Scientist: The target is an Immunity protein 35 domain-containing protein from Actinomycetes, possibly just one domain of it: MPQITYDEARDLVRAQLEPGWTPGTFCLDDRKIVENDTMFVFAVGAREHLVDGDISYAVAGSVPVVYKETGELALLPSVDVGTDPTVTQRPNPDPTLR

The starting binder is a nanobody, with both chains numbered sequentially: EVQLLESGGGLVQPGGSLRLSCAASGRISSGWLMAWFRQAPGKERELVSEILGELRIRYADSVKGRFTISRDNSKNTLYLQMNSLKPEDTAVYYCNAIRLRYKGDDEYWGQGTLVTVSS

Predicted starting complex, target first:
Amino acid sequence: MPQITYDEARDLVRAQLEPGWTPGTFCLDDRKIVENDTMFVFAVGAREHLVDGDISYAVAGSVPVVYKETGELALLPSVDVGTDPTVTQRPNPDPTLR
Amino acid sequence: EVQLLESGGGLVQPGGSLRLSCAASGRISSGWLMAWFRQAPGKERELVSEILGELRIRYADSVKGRFTISRDNSKNTLYLQMNSLKPEDTAVYYCNAIRLRYKGDDEYWGQGTLVTVSS
């Protein structure tokens, strides 16, 4: 049974978070593909922060993930994801950065 | 299975305030999209406000600046603080929760709580 693909998970996250985004301009930063065996992990925020470095646009604390088996979107604390040794990252050959 | 129960509705004068609560039974994570809708007599149900964690908070134009949605995950409860109430805000208010998934969201509704704004 095919699992959700990275592109499908990314499209789900964008569709759910881009409408009505504030502050700034929504950006999904997919320059890295971040995942473990069970989930894809996404970096979302204001472009002004993620691309331009303006910390006044930084957003608190939760990281969207999509579970591969169920396709469910969840929000996990960034510290839990950032300290999870099973989560790895690799360069994305074709980032959308949007 | 999730059940949603709204409370906090009632009769209030124009300019008054009310705070609605929606208690969820069963597991709801911060990744669920939660919302308040309302339906006035003879009108279609309309979105009032929605929240997805800290990352997505939206308001209908008619309530911006007057209503505030919030959520307490430890109490499994969604809130709507309604200030500067107008007669036009009179409606049954419904809690809505969606478990977001690629193909196949699960959607749940409460039974509603009546808000009447009248002199």

Colleague: All the structures and effects on binding here come from computer prediction, not laboratory measurement.

Scientist: Do the binder substitutions L55P and R101Y reduce its hold on the target?

Colleague: Yes, the predicted hold is greatly reduced. In CDR2, L55 lies against the target's L17, P64 and L75, whereas proline trades these for W21, and the binder's E54 loses its hydrogen bond to target S62. In CDR3, Y101 keeps the arginine's contacts with target G71 and E72 and adds T70. Proline, short and rigid, may be disturbing CDR2, but the lost charge at 101 could also matter.

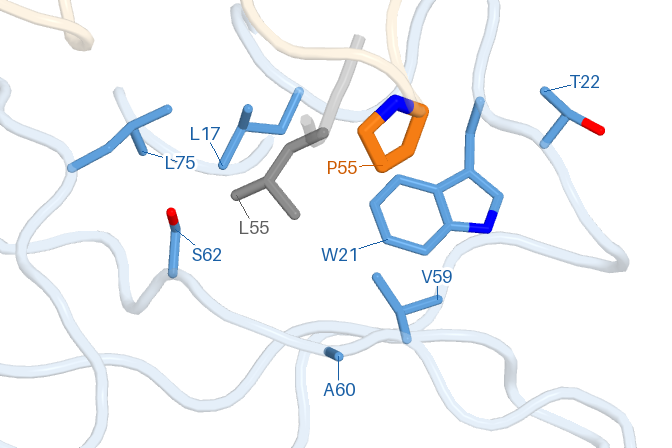
L55P is shown with the old side chain in gray, the new one in orange and target residues, including L17, W21 and L75, in blue. Each close-up shows one of several predicted models, with close polar atoms joined by dashes; the text follows the consensus of the predictions, so the two can differ.

Scientist: Is binding lower or higher after S30A and R99S?

Colleague: Lower, by the prediction. S30 in CDR1 hydrogen-bonds to the backbone of target L75, which alanine, lacking a hydroxyl, only grazes. R99 in CDR3 forms a salt bridge with target E72, and serine offers just a neutral hydrogen bond. Either loss could account for the decline.

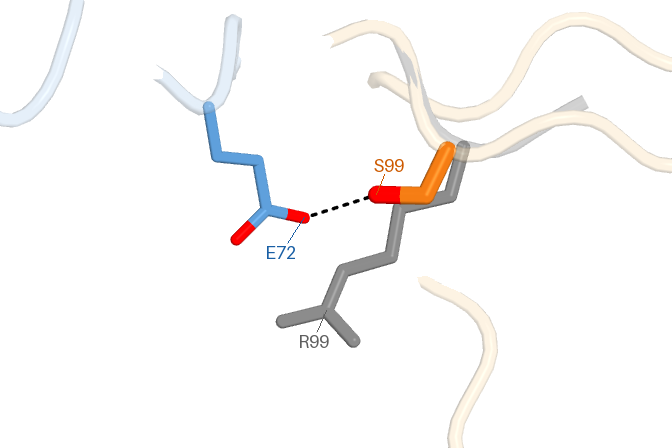
R99S is shown beside target E72.

Scientist: Would the binder bind better or worse after L55I and R58M?

Colleague: Worse, the model suggests. Isoleucine at 55 still meets target L17 and L75, but exchanges P64 for W21. R58, also in CDR2, rests against P19 in a target loop, while methionine finds no lasting partner. The altered shape at 55 and the lost loop contact are both possible costs.

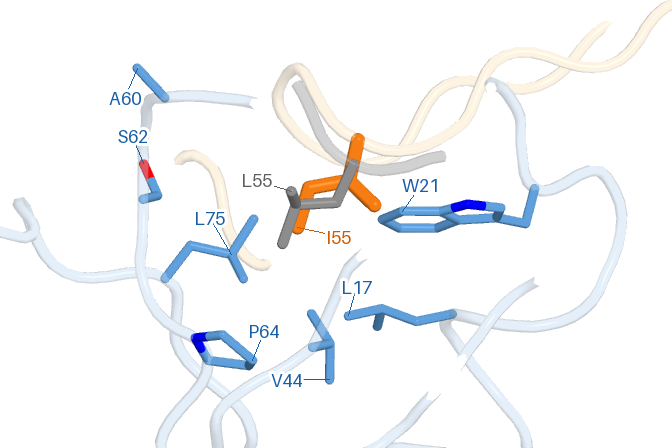
L55I is shown among target L17, W21, P64 and L75.

Scientist: Tell me what L52Y and R101Y do to affinity.

Colleague: They lower predicted affinity sharply. This candidate has no reliable pose, so its new contacts are unknown. L52 in CDR2 normally sits against the target's L17 and L75, where tyrosine may be too bulky. R101Y also removes a positive charge beside target E72.

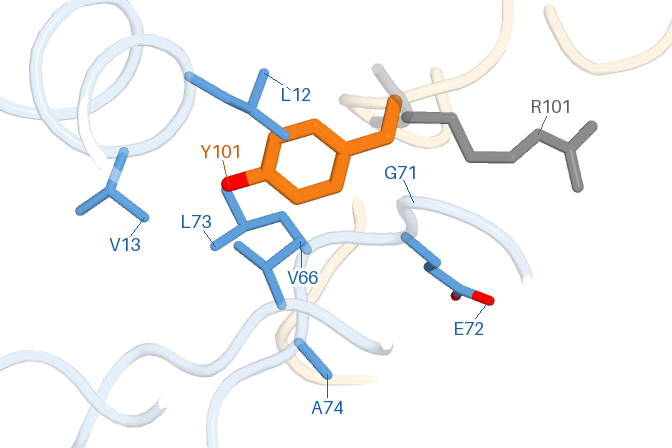
R101Y is shown near target G71 and E72, with the candidate overlaid on the earlier design's pose.

Scientist: Up, down or flat: binding after L55F and Y102R?

Colleague: Flat, as modelled. Phenylalanine keeps target L17 and L75, loses P64 and reaches W21, V44 and S62. In CDR3, Y102 touches target I4 and hydrogen-bonds to E8. Arginine keeps I4, makes a salt bridge to E8 and reaches the target's M1 and the backbone of P2. Both residues pair their backbone with target G71. Meanwhile, binder L52 and R101 lose touch with target L75 and G71 respectively, so gains and losses may cancel.

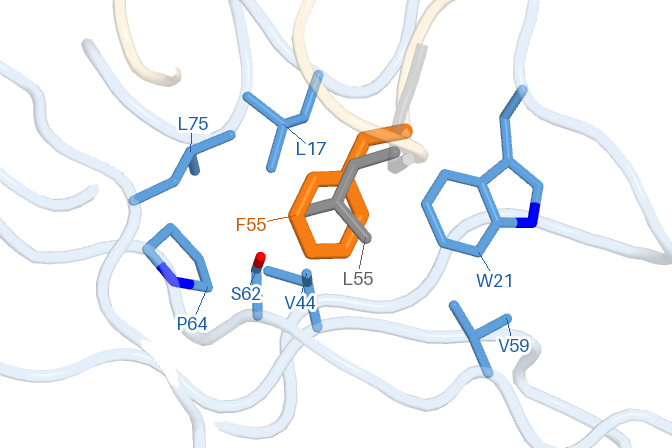
L55F is shown among target L17, W21, V44, S62 and L75.

Scientist: Do L52M and R58K give better affinity than the running best has?

Colleague: No, expected affinity is about equal. Methionine stays against target L17 but lets go of L75, and lysine merely brushes target P19 and G20. Keeping a flexible hydrophobic chain at 52 and a positive charge at 58 may be enough. The starting design remains the running best.

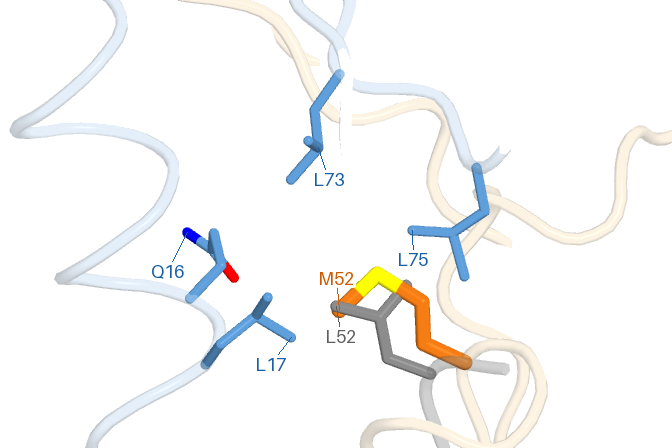
L52M is shown near target Q16, L17, L73 and L75.

Scientist: Do L55I and R56Y loosen the binder's hold?

Colleague: Yes, the computed hold is far weaker, and no trustworthy pose emerges. R56 in CDR2 hydrogen-bonds to both the side chain and backbone of Q16, on a target helix. Tyrosine probably cannot reproduce that arrangement, although L55I may contribute too.

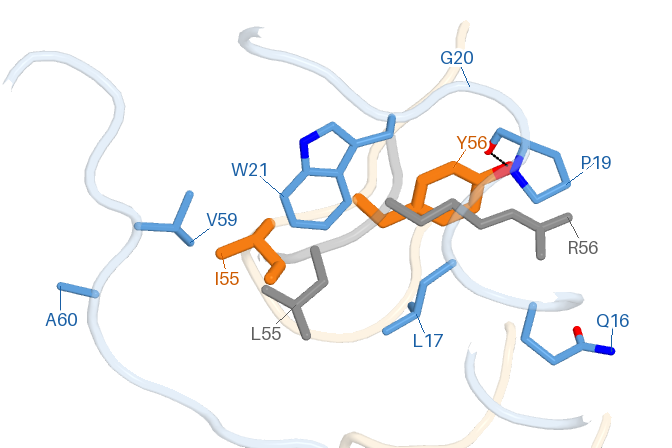
L55I and R56Y are shown near target Q16, L17, P19 and W21.

Scientist: Is binding lower or higher with G31A and R99N?

Colleague: Much lower in the prediction, with the binder's placement uncertain. G31 in CDR1 skims the target strand at L73, A74 and L75, where even a methyl group might crowd it. Asparagine at 99 is neutral and cannot keep the salt bridge to target E72.

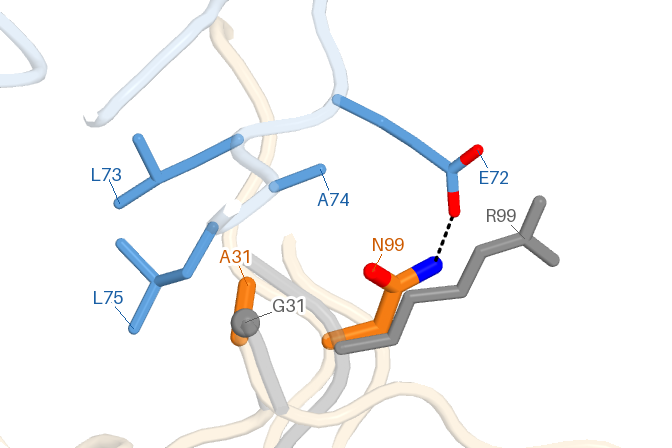
G31A and R99N are shown along target E72, L73, A74 and L75.

Scientist: Would it bind better or worse after R99H and R101H?

Colleague: Far worse, according to the model, which cannot settle on a pose. Both arginines lie against target E72, and R101 also touches target G71. Histidine is shorter and mostly uncharged at neutral pH, so the pair plausibly loses both reach and attraction to that glutamate.

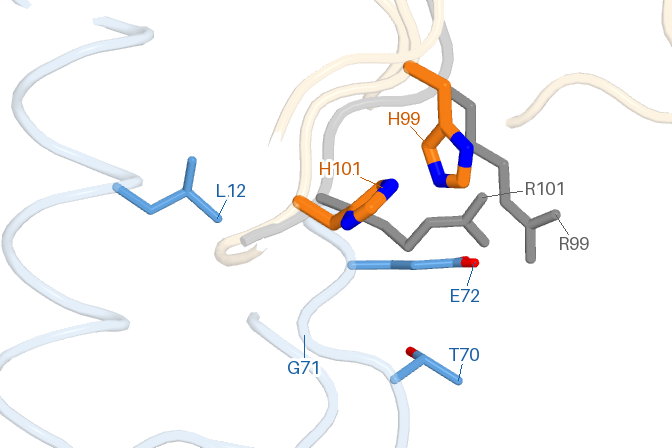
R99H and R101H are shown near target T70, G71 and E72.

Scientist: Tell me what L52E and L55I do to affinity.

Colleague: They cut predicted affinity heavily, again without a dependable pose. Both original leucines cover the target's L17 and L75. Burying a negative charge against that hydrophobic patch would be costly, which makes L52E a reasonable suspect, though it is not tested alone.

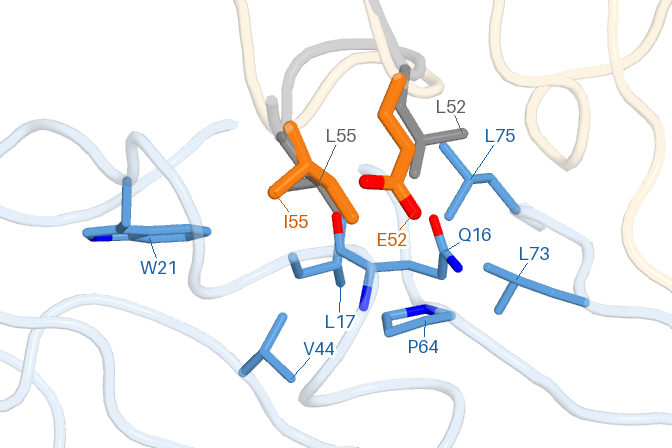
L52E and L55I are shown near target L17, P64 and L75, with the candidate overlaid on the earlier design's pose.

Scientist: Up, down or flat: binding after W32F and E54D?

Colleague: Up, in the prediction, so both substitutions carry into a new running best. E54 touches and hydrogen-bonds to target S62. The shorter aspartate does the same, while also bonding to that serine's backbone and touching target G61. Binder R101 gains target T70 as well. Position 32 in CDR1 only grazes target E72 with either ring, so contacts don't explain any part W32F plays.

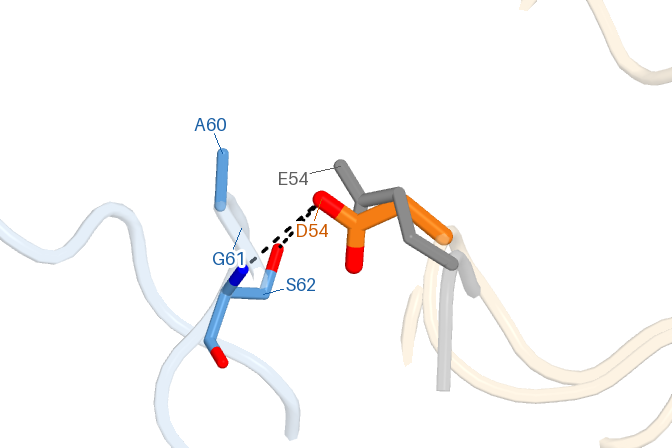
E54D is shown beside target A60, G61 and S62.

Scientist: Do L33I and L52I give better affinity than this running best?

Colleague: No, much poorer computed affinity. L33 in CDR1 has no stable target contact, and isoleucine there just brushes target Q16. I52 keeps target L17 but loses L75, and binder D54 sits less snugly on target S62. Methionine at 52 also loses L75 without such a penalty, so branching next to the backbone, at either position, may be the real problem.

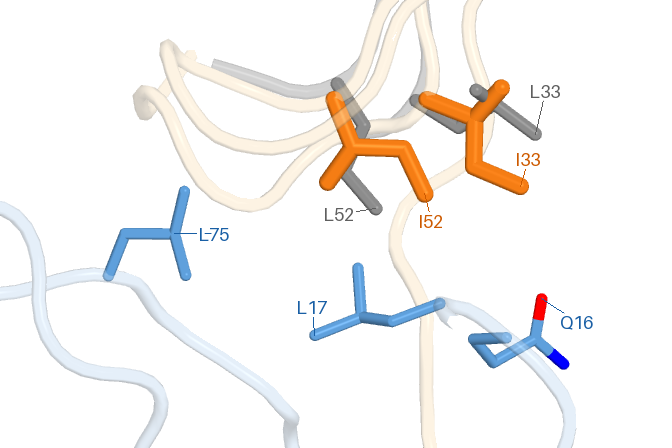
L33I and L52I are shown near target Q16, L17 and L75.

Scientist: Do L52V and L55F reduce the hold on the target?

Colleague: Yes, the modelled hold drops a long way. Valine scarcely reaches target L17 and L75, which L52 covers. F55 keeps those residues and adds target V44, S62 and P64, while binder D54 again fits less closely against S62. Since L55F appears in an earlier neutral candidate, suspicion falls on the short, branched valine, though the backgrounds differ.

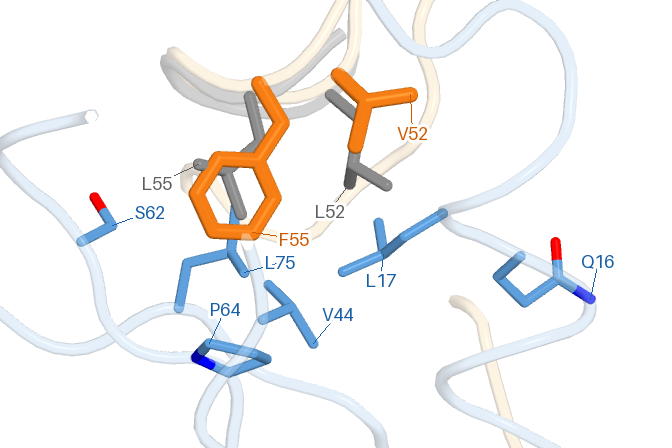
L52V and L55F are shown among target L17, V44, S62, P64 and L75.

Scientist: Is binding lower or higher after D54E and L100I?

Colleague: Predicted binding is higher, and this candidate becomes the running best. In CDR3, isoleucine keeps L100's contacts with target Q16 and L73, including the backbone pairing with L73, and also reaches L12 on the target helix. Restored E54 retains the hydrogen bonds to target S62 but packs less closely there, and binder L55 leaves target L75. Fuller hydrophobic packing at 100 is a plausible source of the gain, but the substitutions come together.

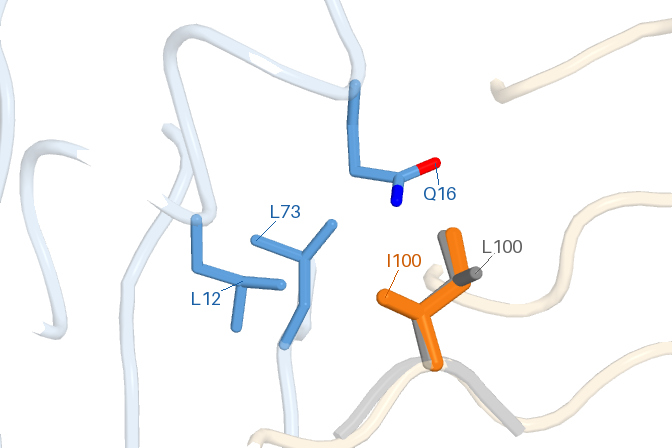
L100I is shown among target L12, Q16 and L73.

Scientist: Would the binder bind better or worse after S30R and G53K?

Colleague: Far worse, going by the prediction. R30 abandons the hydrogen bond to the backbone of target L75, instead bonding to target S62 and touching P77. G53 in CDR2 only skims target L75, whereas lysine lies against it. The new contacts apparently do not compensate for the lost bond, or for long, charged chains entering a tight space.

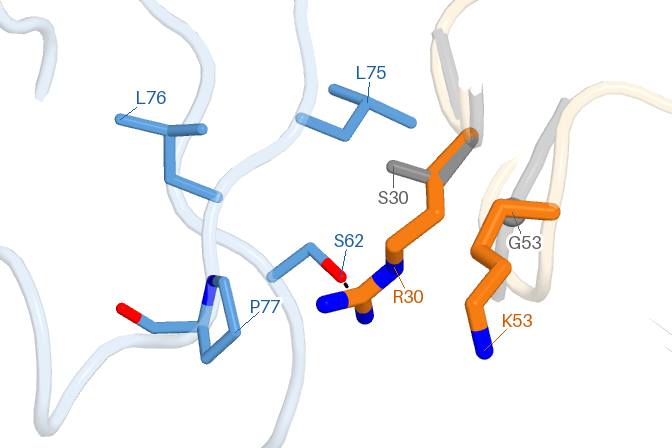
S30R and G53K are shown near target S62, L75 and P77.

Scientist: Tell me what G53H and R99H do to affinity.

Colleague: They lower expected affinity greatly, leaving no credible pose. Histidine at 53 puts a ring where glycine leaves room for target L75, and at 99 it probably forfeits the salt bridge to target E72. Either could be responsible.

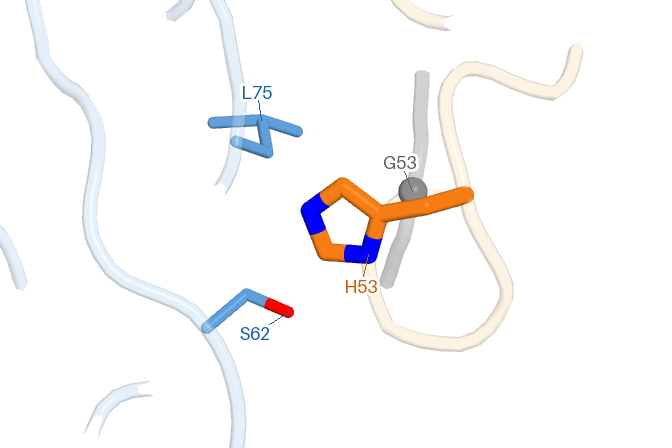
G53H is shown near target S62 and L75.

Scientist: Up, down or flat: binding after S30Q and L55I?

Colleague: Far down, as computed. Glutamine touches target L75 but loses serine's bond to its backbone. It bonds to target S62 instead, while binder E54 loses a hydrogen bond there, hinting at competition. I55 meets target L17 and W21 just as leucine does, so the visible disruption centres on position 30, although isoleucine may share the blame.

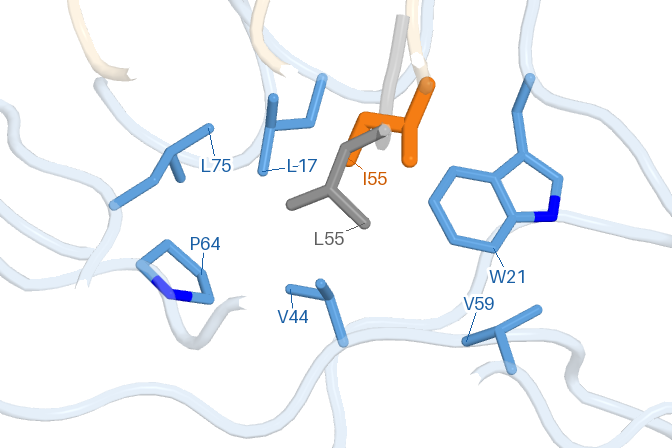
L55I is shown among target L17, W21, P64 and L75.

Scientist: Which design is best overall?

Colleague: The one carrying W32F and L100I, with position 54 back at glutamate. It is predicted to bind far better than the start, with a confidently modelled interface. Its sequence is: EVQLLESGGGLVQPGGSLRLSCAASGRISSGFLMAWFRQAPGKERELVSEILGELRIRYADSVKGRFTISRDNSKNTLYLQMNSLKPEDTAVYYCNAIRIRYKGDDEYWGQGTLVTVSS

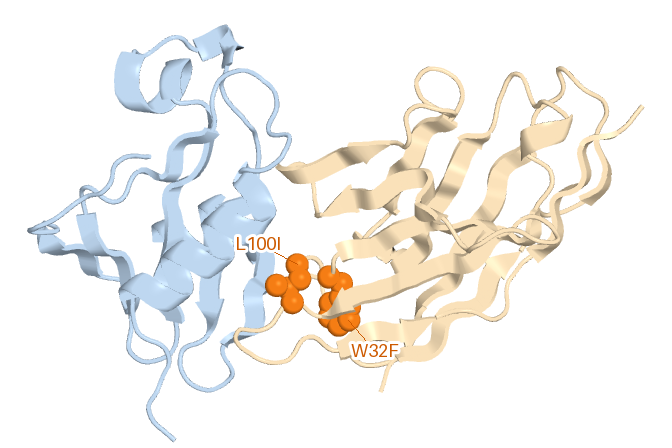
The final complex is shown with the target in pale blue, the binder in pale orange and the side chains that differ from the start as orange spheres.

Scientist: What does this target want from a binder?

Colleague: The predictions favor a CDR3 that pairs its backbone with the target strand at G71 and L73. Along that loop, they favor arginines at 99 and 101 beside target E72, and isoleucine at 100, reaching target L12, Q16 and L73. Position 102 suits a side chain that can bond to target E8, such as tyrosine or perhaps arginine.

In CDR2, they favor leucines at 52 and 55 on the hydrophobic surface formed by target L17, W21 and L75, with methionine at 52 and phenylalanine at 55 possibly tolerated. An acidic residue at 54 bonds to target S62, R56 holds target Q16, and arginine or perhaps lysine at 58 lies by target P19. In CDR1, they favor serine at 30 for the backbone of target L75, and the best design has phenylalanine at 32.

The predictions argue against enlarging the binder's glycines at 31 and 53, replacing S30 or R56, or removing the positive charges near target E72. They also disfavor charged, aromatic or beta-branched residues at 52, and proline or isoleucine at 55. Because every candidate combines substitutions, these preferences are inferences, and extra contacts alone do not ensure better predicted binding.